Side-chain replacements in a minibinder against a TnsA endonuclease N-terminal domain-containing protein

The starting design was a 66-residue minibinder with two helices resting on a mostly helical surface of its target, a TnsA endonuclease N-terminal domain-containing protein. All structures and outcomes described here came from computer prediction, and none was measured.

Target sequence: MPVRKIPKNYRCITGIISAQKAVGEAGYEASLERDFLLLLEFDPDVKAFEVQPLRVNWRDQSGRRRRYTPDCRVEYIDGLRKPTIFEIKFRRSLWADWNKLRQAYRAAVHATAMEGFRFKILTEKEIRTTYLDCVKFLLPFVRRGTDHASKQFILSAIDKVRITSPRELMAGISDNPAENALLLPSLW

Starting binder sequence: HKKKKEEKFLKYMRLFKLLIAIFAVLAEILIKSGNKDEIIKFYKKFKKELKKIQKKIIKDFNEIFQ

Here is the predicted structure of the unmutated complex.
Amino acid sequence: MPVRKIPKNYRCITGIISAQKAVGEAGYEASLERDFLLLLEFDPDVKAFEVQPLRVNWRDQSGRRRRYTPDCRVEYIDGLRKPTIFEIKFRRSLWADWNKLRQAYRAAVHATAMEGFRFKILTEKEIRTTYLDCVKFLLPFVRRGTDHASKQFILSAIDKVRITSPRELMAGISDNPAENALLLPSLW
Amino acid sequence: HKKKKEEKFLKYMRLFKLLIAIFAVLAEILIKSGNKDEIIKFYKKFKKELKKIQKKIIKDFNEIFQ
């Protein structure tokens, strides 16, 4: 579960995505964080994730208590792969605030290592790629799903004609509307 | 007259829904493979073909309803 709710009117855009892999609410403060959560939902290696999973505490040179909450913890289907704590930041923000962020990140590396987790920082260079465009386009289709009978009918058509394009597949399937209606009821 | 035009439009909508279902199955297969390059290739190809089909449907819709 996330350690806190994200209230409206943060300094960044605040919203929530629908996510099957989320532990608790899949809230985000900025659009780059939203983009990262979409990549996690799409990734077959990801088992579960939790936004704002933990608080890292440390003391600065003056003895003042400081707190840092990483953006996300990710758990993988492969149990031999260590869970990873992610911090999501624009590169410009890293450069502008590095002296401040460096202290928090050093504390995060130590705290996450003590828990047996990895700590990683990701930026728009790793997140906003052609692959993200692909994920944003494909994810609604995958979530929609297809009933088992329709799925098996389509898979059989693919195997029978060695289909290389969606157009060829449609030509092979649409010849029998009554059969299509029995196998693909959501399309009638 | 109107009934025939509506039947043709409904047929196009059913074919479009069928395309979406086919795409969903193919995407699911490719996602399980974990091959990002193949997933990107599929995305680019499908996006291109979907735009062609969408333009054809819009064109036929305009001819039907003027």
């Amino acid at each position: 579960m996330p350690v806190r709710k994200i209230p409206k009117n943060y300094r960044c855009i605040t919203g929530i995505i629908s996510a099957q892999k989320a532990v608790g609410e899949a809230g985000y403060e900025a659009s780059l964080e939203r983009d990262f959560l979409l990549l996690l939902e799409f990734d077959p290696d990801v088992k579960a994730f939790e936004v704002q999973p933990l608080r890292v505490n440390w003391r600065d040179q003056s003895g003042r208590r400081r707190r840092y909450t990483p953006d996300c913890r990710v758990e993988y289907i492969d149990g031999l792969r260590k869970p990873t704590i992610f911090e999501i930041k624009f590169r410009r923000s890293l450069w502008a605030d590095w002296n401040k962020l460096r202290q928090a990140y050093r504390a995060a590396v130590h705290a996450t290592a003590m828990e047996g987790f990895r700590f990683k920082i990701l930026t728009e260079k790793e997140i906003r790629t052609t692959y993200l465009d692909c994920v944003k386009f494909l994810l609604p289709f995958v979530r929609r799903g297809t009933d088992h009978a329709s799925k098996q009918f389509i898979l059989s058509a693919i195997d029978k004609v060695r289909i290389t394009s969606p157009r060829e597949l449609m030509a092979g399937i649409s010849d029998n509307p009554a059969e299509n209606a029995l196998l693909l009821p959501s399309l009638w | 007259h109107k009934k025939k035009k509506e039947e043709k439009f409904l047929k196009y909508m059913r074919l479009f829904k069928l395309l979406i279902a086919i795409f969903a199955v193919l995407a699911e297969i490719l996602i399980k493979s974990g091959n990002k390059d193949e997933i990107i290739k599929f995305y680019k190809k499908f996006k291109k073909e979907l735009k062609k089909i969408q333009k054809k449907i819009i064109k036929d819709f305009n001819e039907i309803f003027q």

In the binder's first helix, Leu18, Leu19, Ile22 and Val25 covered a hydrophobic stretch of the target that included Ile154, Leu169, Met170 and Ile173. Binder Phe23 lay against target Phe137, Leu138 and Phe141, and binder Glu28 formed a salt bridge with target Lys151. The second helix ran along the target surface from Tyr131 to Phe141, touching it through binder Lys36, Ile40, Phe42, Tyr43, Phe46 and Leu50. Each new design made one replacement in the binder and was compared with the best design so far.

K36L, in the second helix, was predicted to impair binding. Binder Lys36 had rested against target Tyr131, but with leucine there the model could not place the binder with confidence. Lysine offers a long, flexible chain with a charged tip, whereas leucine is shorter, branched and entirely nonpolar. Without a reliable structure, it was unclear which difference mattered. Lys36 was kept.

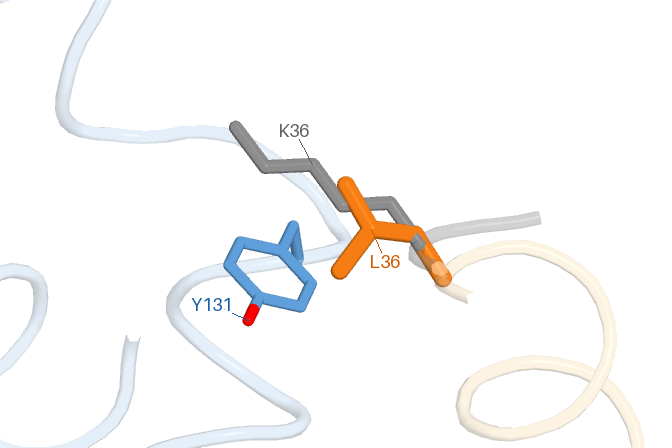
K36L beside target Tyr131, with the old side chain in gray, the new one in orange and the target's residues in blue. The close-ups each come from a single predicted structure, whose polar contacts are dashed; only those that persist from model to model count as bonds in the text.

F46Y, also in the second helix, was predicted to improve binding. Binder Phe46 had packed against target Phe137 and Phe141. The tyrosine instead lay against target Pro166 and made a hydrogen bond to Ser165. The first helix adjusted too: binder Leu18, Ile22 and Ala24 gained contacts with target Met170, Pro166 and Gly145, respectively, while Ile22 lost touch with Ile173. Tyrosine adds a hydroxyl group to the same aromatic ring, so it probably suited a spot where a proline, a good partner for flat rings, adjoined a polar serine. This became the best design so far.

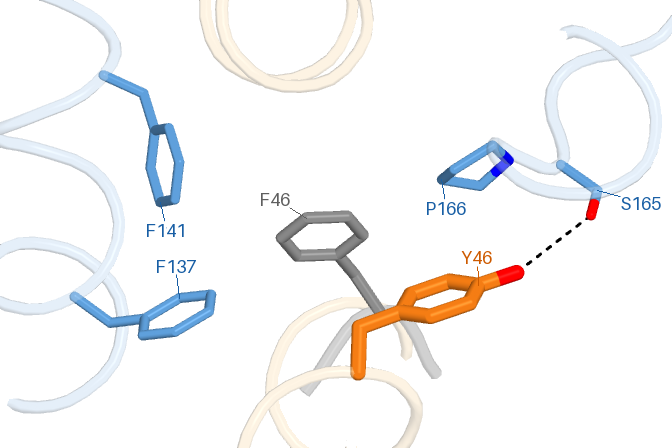
F46Y with target Phe137, Phe141, Ser165 and Pro166.

L26H, in the first helix, was computed to be unfavorable. Binder Leu26 had fitted against target Thr164, Pro166 and Leu169, and the histidine design yielded no dependable binding arrangement. A polar ring is costly to bury unless its nitrogens find hydrogen-bond partners, which may be why it was a poor substitute on this largely nonpolar patch. The leucine stayed.

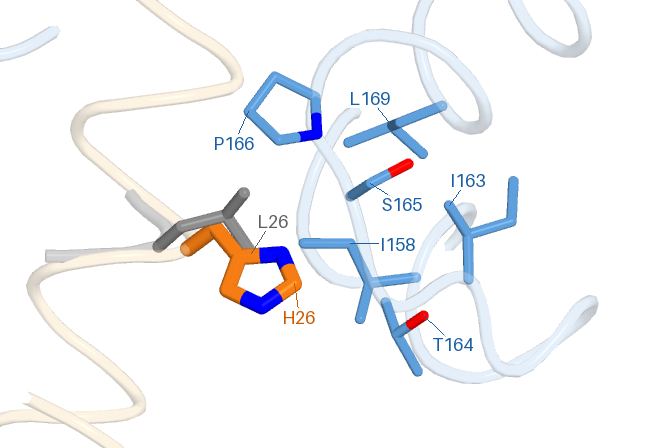
L26H with target Ile158, Ile163, Thr164, Ser165, Pro166 and Leu169.

The design carrying Y43R scored below the best design so far. In the second helix, arginine touched the same target residues as Tyr43 had, namely Asp133, Cys134 and Phe137, while binder Ile40 lost its contact with target Tyr131. A positive charge near Asp133 might look attractive, but no salt bridge appeared. The flexible arginine probably covered Cys134 and Phe137 less well than a rigid aromatic ring, and Tyr43 was retained.

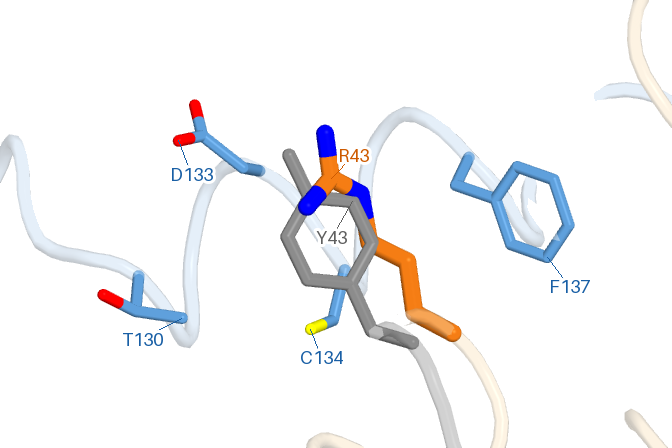
Y43R with target Thr130, Asp133, Cys134 and Phe137.

With K36Y, the binder was less likely to bind, by the model. The new tyrosine packed against target Tyr131, just as the lysine had, so the contacts did not explain the decline. Neither an aliphatic nor an aromatic substitute had matched lysine, which suggested that its charge or flexibility was useful here. Lys36 again remained.

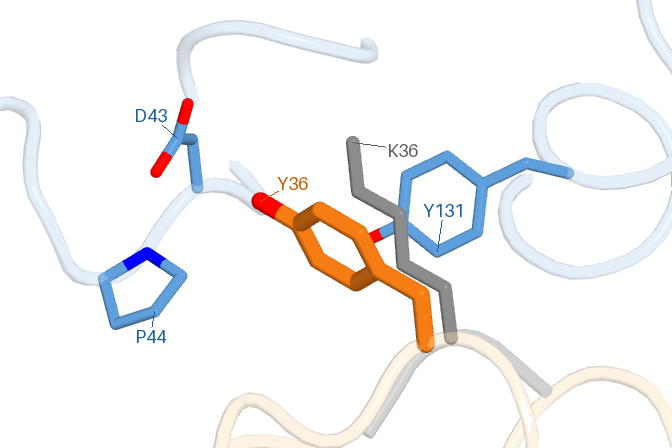
K36Y with target Asp43, Pro44 and Tyr131.

L19Q, in the first helix, was predicted to diminish binding. Glutamine preserved the leucine's contact with target Met170, but contacts disappeared elsewhere: binder Ala24 left target Gly145, and binder Ile40 left target Thr130 and Cys134. Methionine presents a greasy surface with little to offer an amide. A poorer match at this position may therefore have loosened the seating of both helices, and the replacement was dropped.

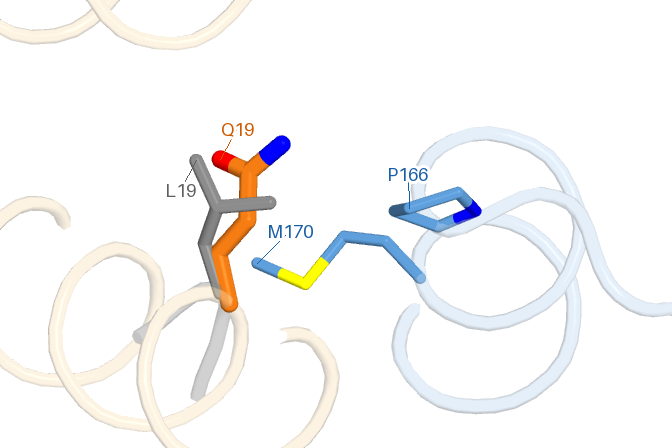
L19Q with target Pro166 and Met170.

Y43M was computed to be unfavorable. Where binder Tyr43 had covered target Asp133, Cys134 and Phe137, the methionine left the model uncertain of how the binder sat. Methionine is hydrophobic, but it is also narrow and flexible. Taken with the arginine result, this suggested that the position needed the broad face of a ring and that nonpolar character alone was not enough. The tyrosine was kept.

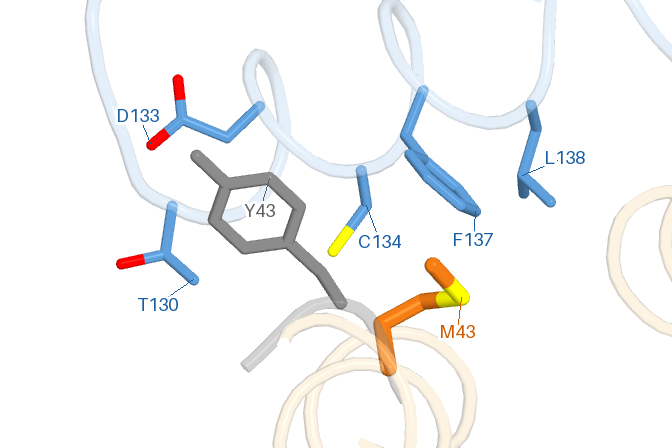
Y43M with target Thr130, Asp133, Cys134, Phe137 and Leu138.

I39Q, in the second helix, was predicted to boost binding. Binder Ile39 had packed against target Tyr131 and Cys134, whereas the glutamine hydrogen-bonded to Tyr131 and lay against Leu138. Nearby, binder Phe42 gained a contact with target Phe137, and binder Ile40 lost one with target Thr130. Glutamine can pack through its methylene groups while its amide pairs with a polar group. Unlike at position 19, it found such a partner here, which plausibly accounted for the gain. The best design so far now carried F46Y + I39Q.

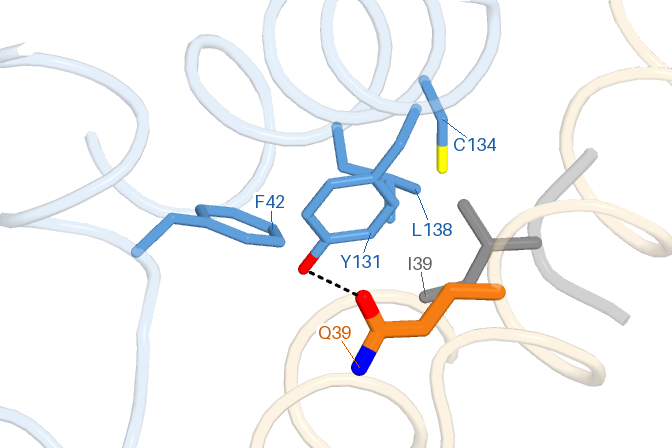
I39Q with target Phe42, Tyr131, Cys134 and Leu138.

The L19K design scored below that one. Lysine still reached target Met170, as the leucine had, but the binder shifted on the target. Binder Phe23 lost its contact with target Phe137, and binder Ala24 lost Gly145. Both an amide and a charged group had now fared worse than leucine at this position, pointing to a preference for a nonpolar side chain beside the methionine. Leu19 stayed.

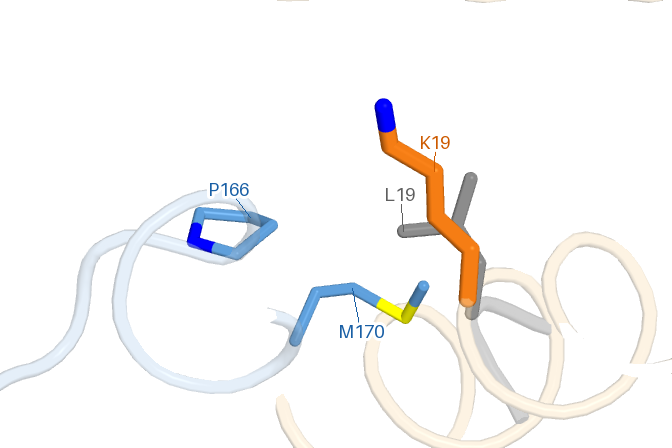
L19K with target Pro166 and Met170.

I22A was predicted to impair binding severely. From the first helix, binder Ile22 had reached target Ile154, Pro166, Leu169 and Met170, but alanine touched only Leu169. The contacts of binder Phe23 with target Phe137 and of binder Ala24 with target Gly145 were also lost. Cutting a branched side chain back to a methyl group probably left a hollow in the hydrophobic core of the interface and unsettled its neighbors. Ile22 appeared to be an anchor and was retained.

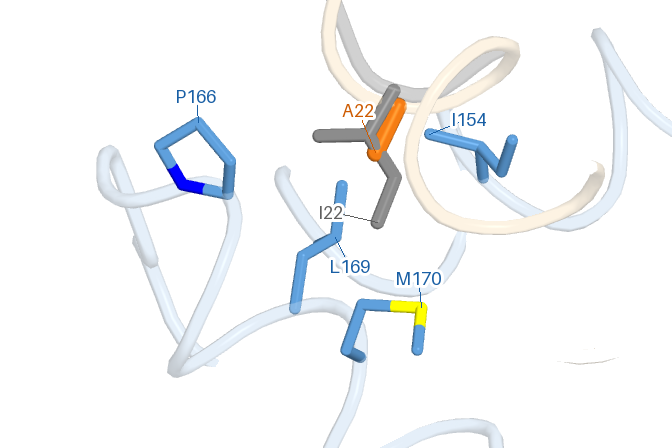
I22A with target Ile154, Pro166, Leu169 and Met170.

A21I, one position earlier in the same helix, left predicted binding about the same. Binder Ala21 had only grazed target Thr146 and Ile154, and isoleucine extended that faint contact to Arg144 and Ser150. Binder Ile31 gained a contact with target Leu138, but binder Ile22 and Ala24 lost target Ile154 and Gly145, respectively. The extra bulk seemed to find no pocket to fill, and the gains and losses may have canceled. The alanine was left in place.

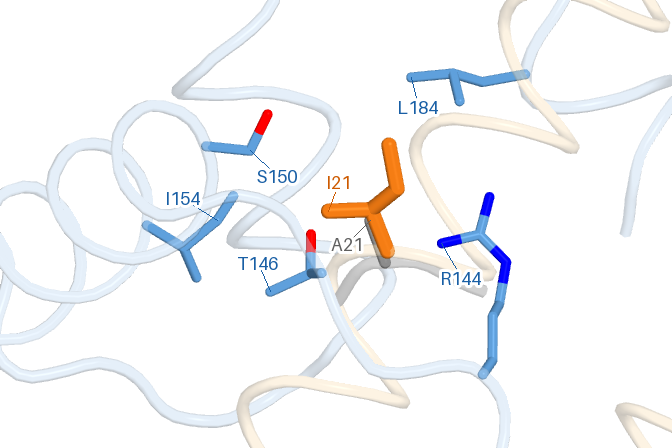
A21I with target Arg144, Thr146, Ser150, Ile154 and Leu184.

I20T was computed to be roughly neutral. In the first helix, threonine touched target Phe141 and Arg144, just as isoleucine had. Both side chains branch at the beta carbon, so the smaller, more polar threonine may have preserved the part of the shape that mattered on this mixed aromatic and charged surface. It offered no clear advantage and was not carried forward.

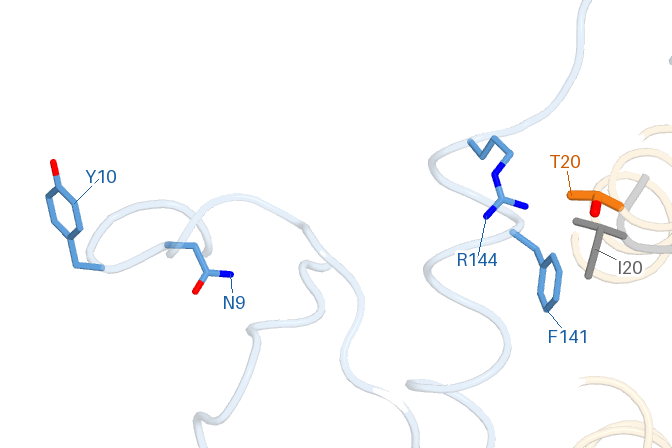
I20T with target Asn9, Tyr10, Phe141 and Arg144.

Y46D made the binder less likely to bind, by the model. In the best design so far, binder Tyr46 packed against target Pro166, although its earlier hydrogen bond to Ser165 was no longer evident. Aspartate also touched Pro166, but the binder moved, and its Phe42 lost contact with target Phe137. A short, charged side chain probably could not supply the packing surface of the ring, so polarity alone was unlikely to have been the tyrosine's advantage. Tyr46 was kept.

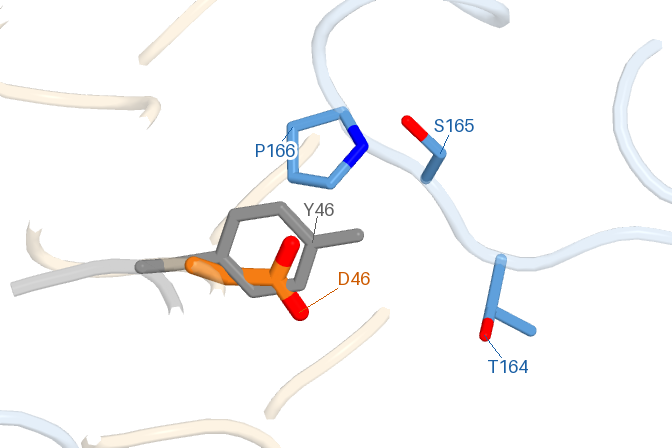
Y46D with target Thr164, Ser165 and Pro166.

I31Q, in the first helix, was computed to be favorable. Binder Ile31 had packed against target Phe42 and Val142. Glutamine kept both contacts and added a hydrogen bond to the backbone of target Phe42, while binder Gln39 also came to rest against that residue. As at position 39, the likely benefit was a polar bond added to continued packing, something isoleucine's hydrocarbon side chain cannot provide. This became the best design so far, with F46Y + I39Q + I31Q.

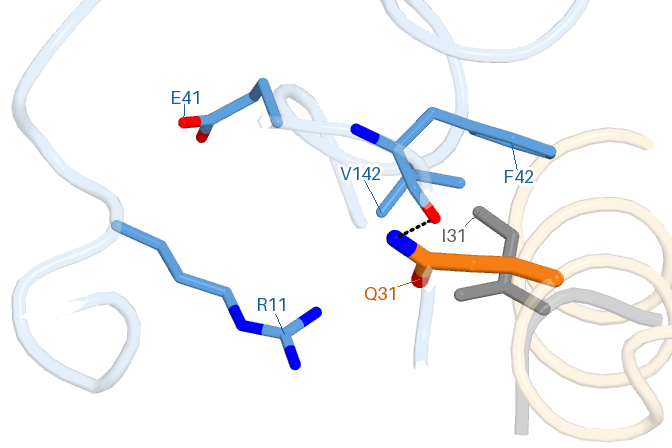
I31Q with target Arg11, Glu41, Phe42 and Val142.

The Y43W design scored about level with it. Tryptophan kept the tyrosine's contacts with target Asp133, Cys134 and Phe137 and also reached Thr130, while binder Tyr12 gained a contact with target Leu187. That tryptophan was tolerated, where arginine and methionine had not been, supported a preference for an aromatic ring. The additional contacts brought no clear predicted benefit, however, and Tyr43 remained.

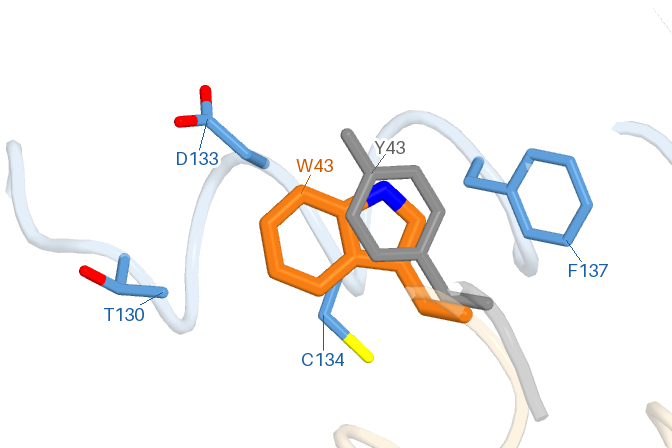
Y43W with target Thr130, Asp133, Cys134 and Phe137.

The best design overall was therefore F46Y + I39Q + I31Q. It scored far above the starting design, and its interface was predicted with confidence.

Final binder sequence: HKKKKEEKFLKYMRLFKLLIAIFAVLAEILQKSGNKDEQIKFYKKYKKELKKIQKKIIKDFNEIFQ

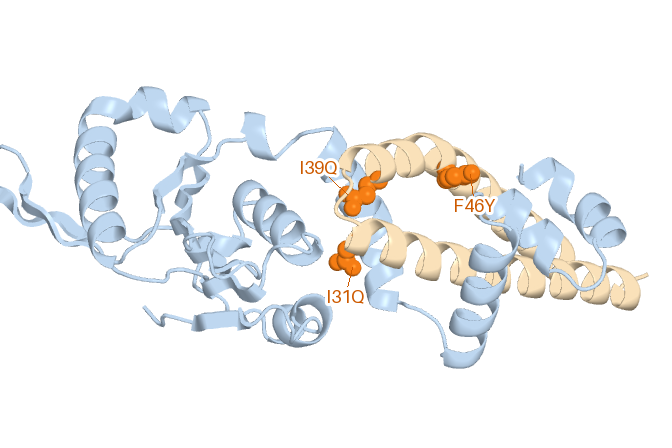
The whole final complex, with the target in pale blue, the binder in pale orange and the side chains that differ from the start as orange spheres.

For this target, the predictions favored a well-filled hydrophobic core. Binder Ile22 against target Ile154, Pro166, Leu169 and Met170 appeared especially important, supported by nonpolar side chains at binder positions 19 and 26. In the second helix, they favored tyrosine or tryptophan at position 43 over target Cys134 and Phe137, tyrosine at 46 against target Pro166, and lysine at 36 beside target Tyr131. Binder Phe23 on target Phe137 and Phe141, and the salt bridge from binder Glu28 to target Lys151, were also part of the final interface, although neither was tested by replacement.

Polar side chains were favored where they could both pack and form a hydrogen bond, as binder Gln31 did with the backbone of target Phe42 and binder Gln39 did with target Tyr131. Binder positions 20 and 21 were indifferent to the replacements tried. The predictions argued against shrinking Ile22, placing polar or charged groups at 19 or 26, giving up the rings at 43 and 46, and exchanging Lys36 for leucine or tyrosine.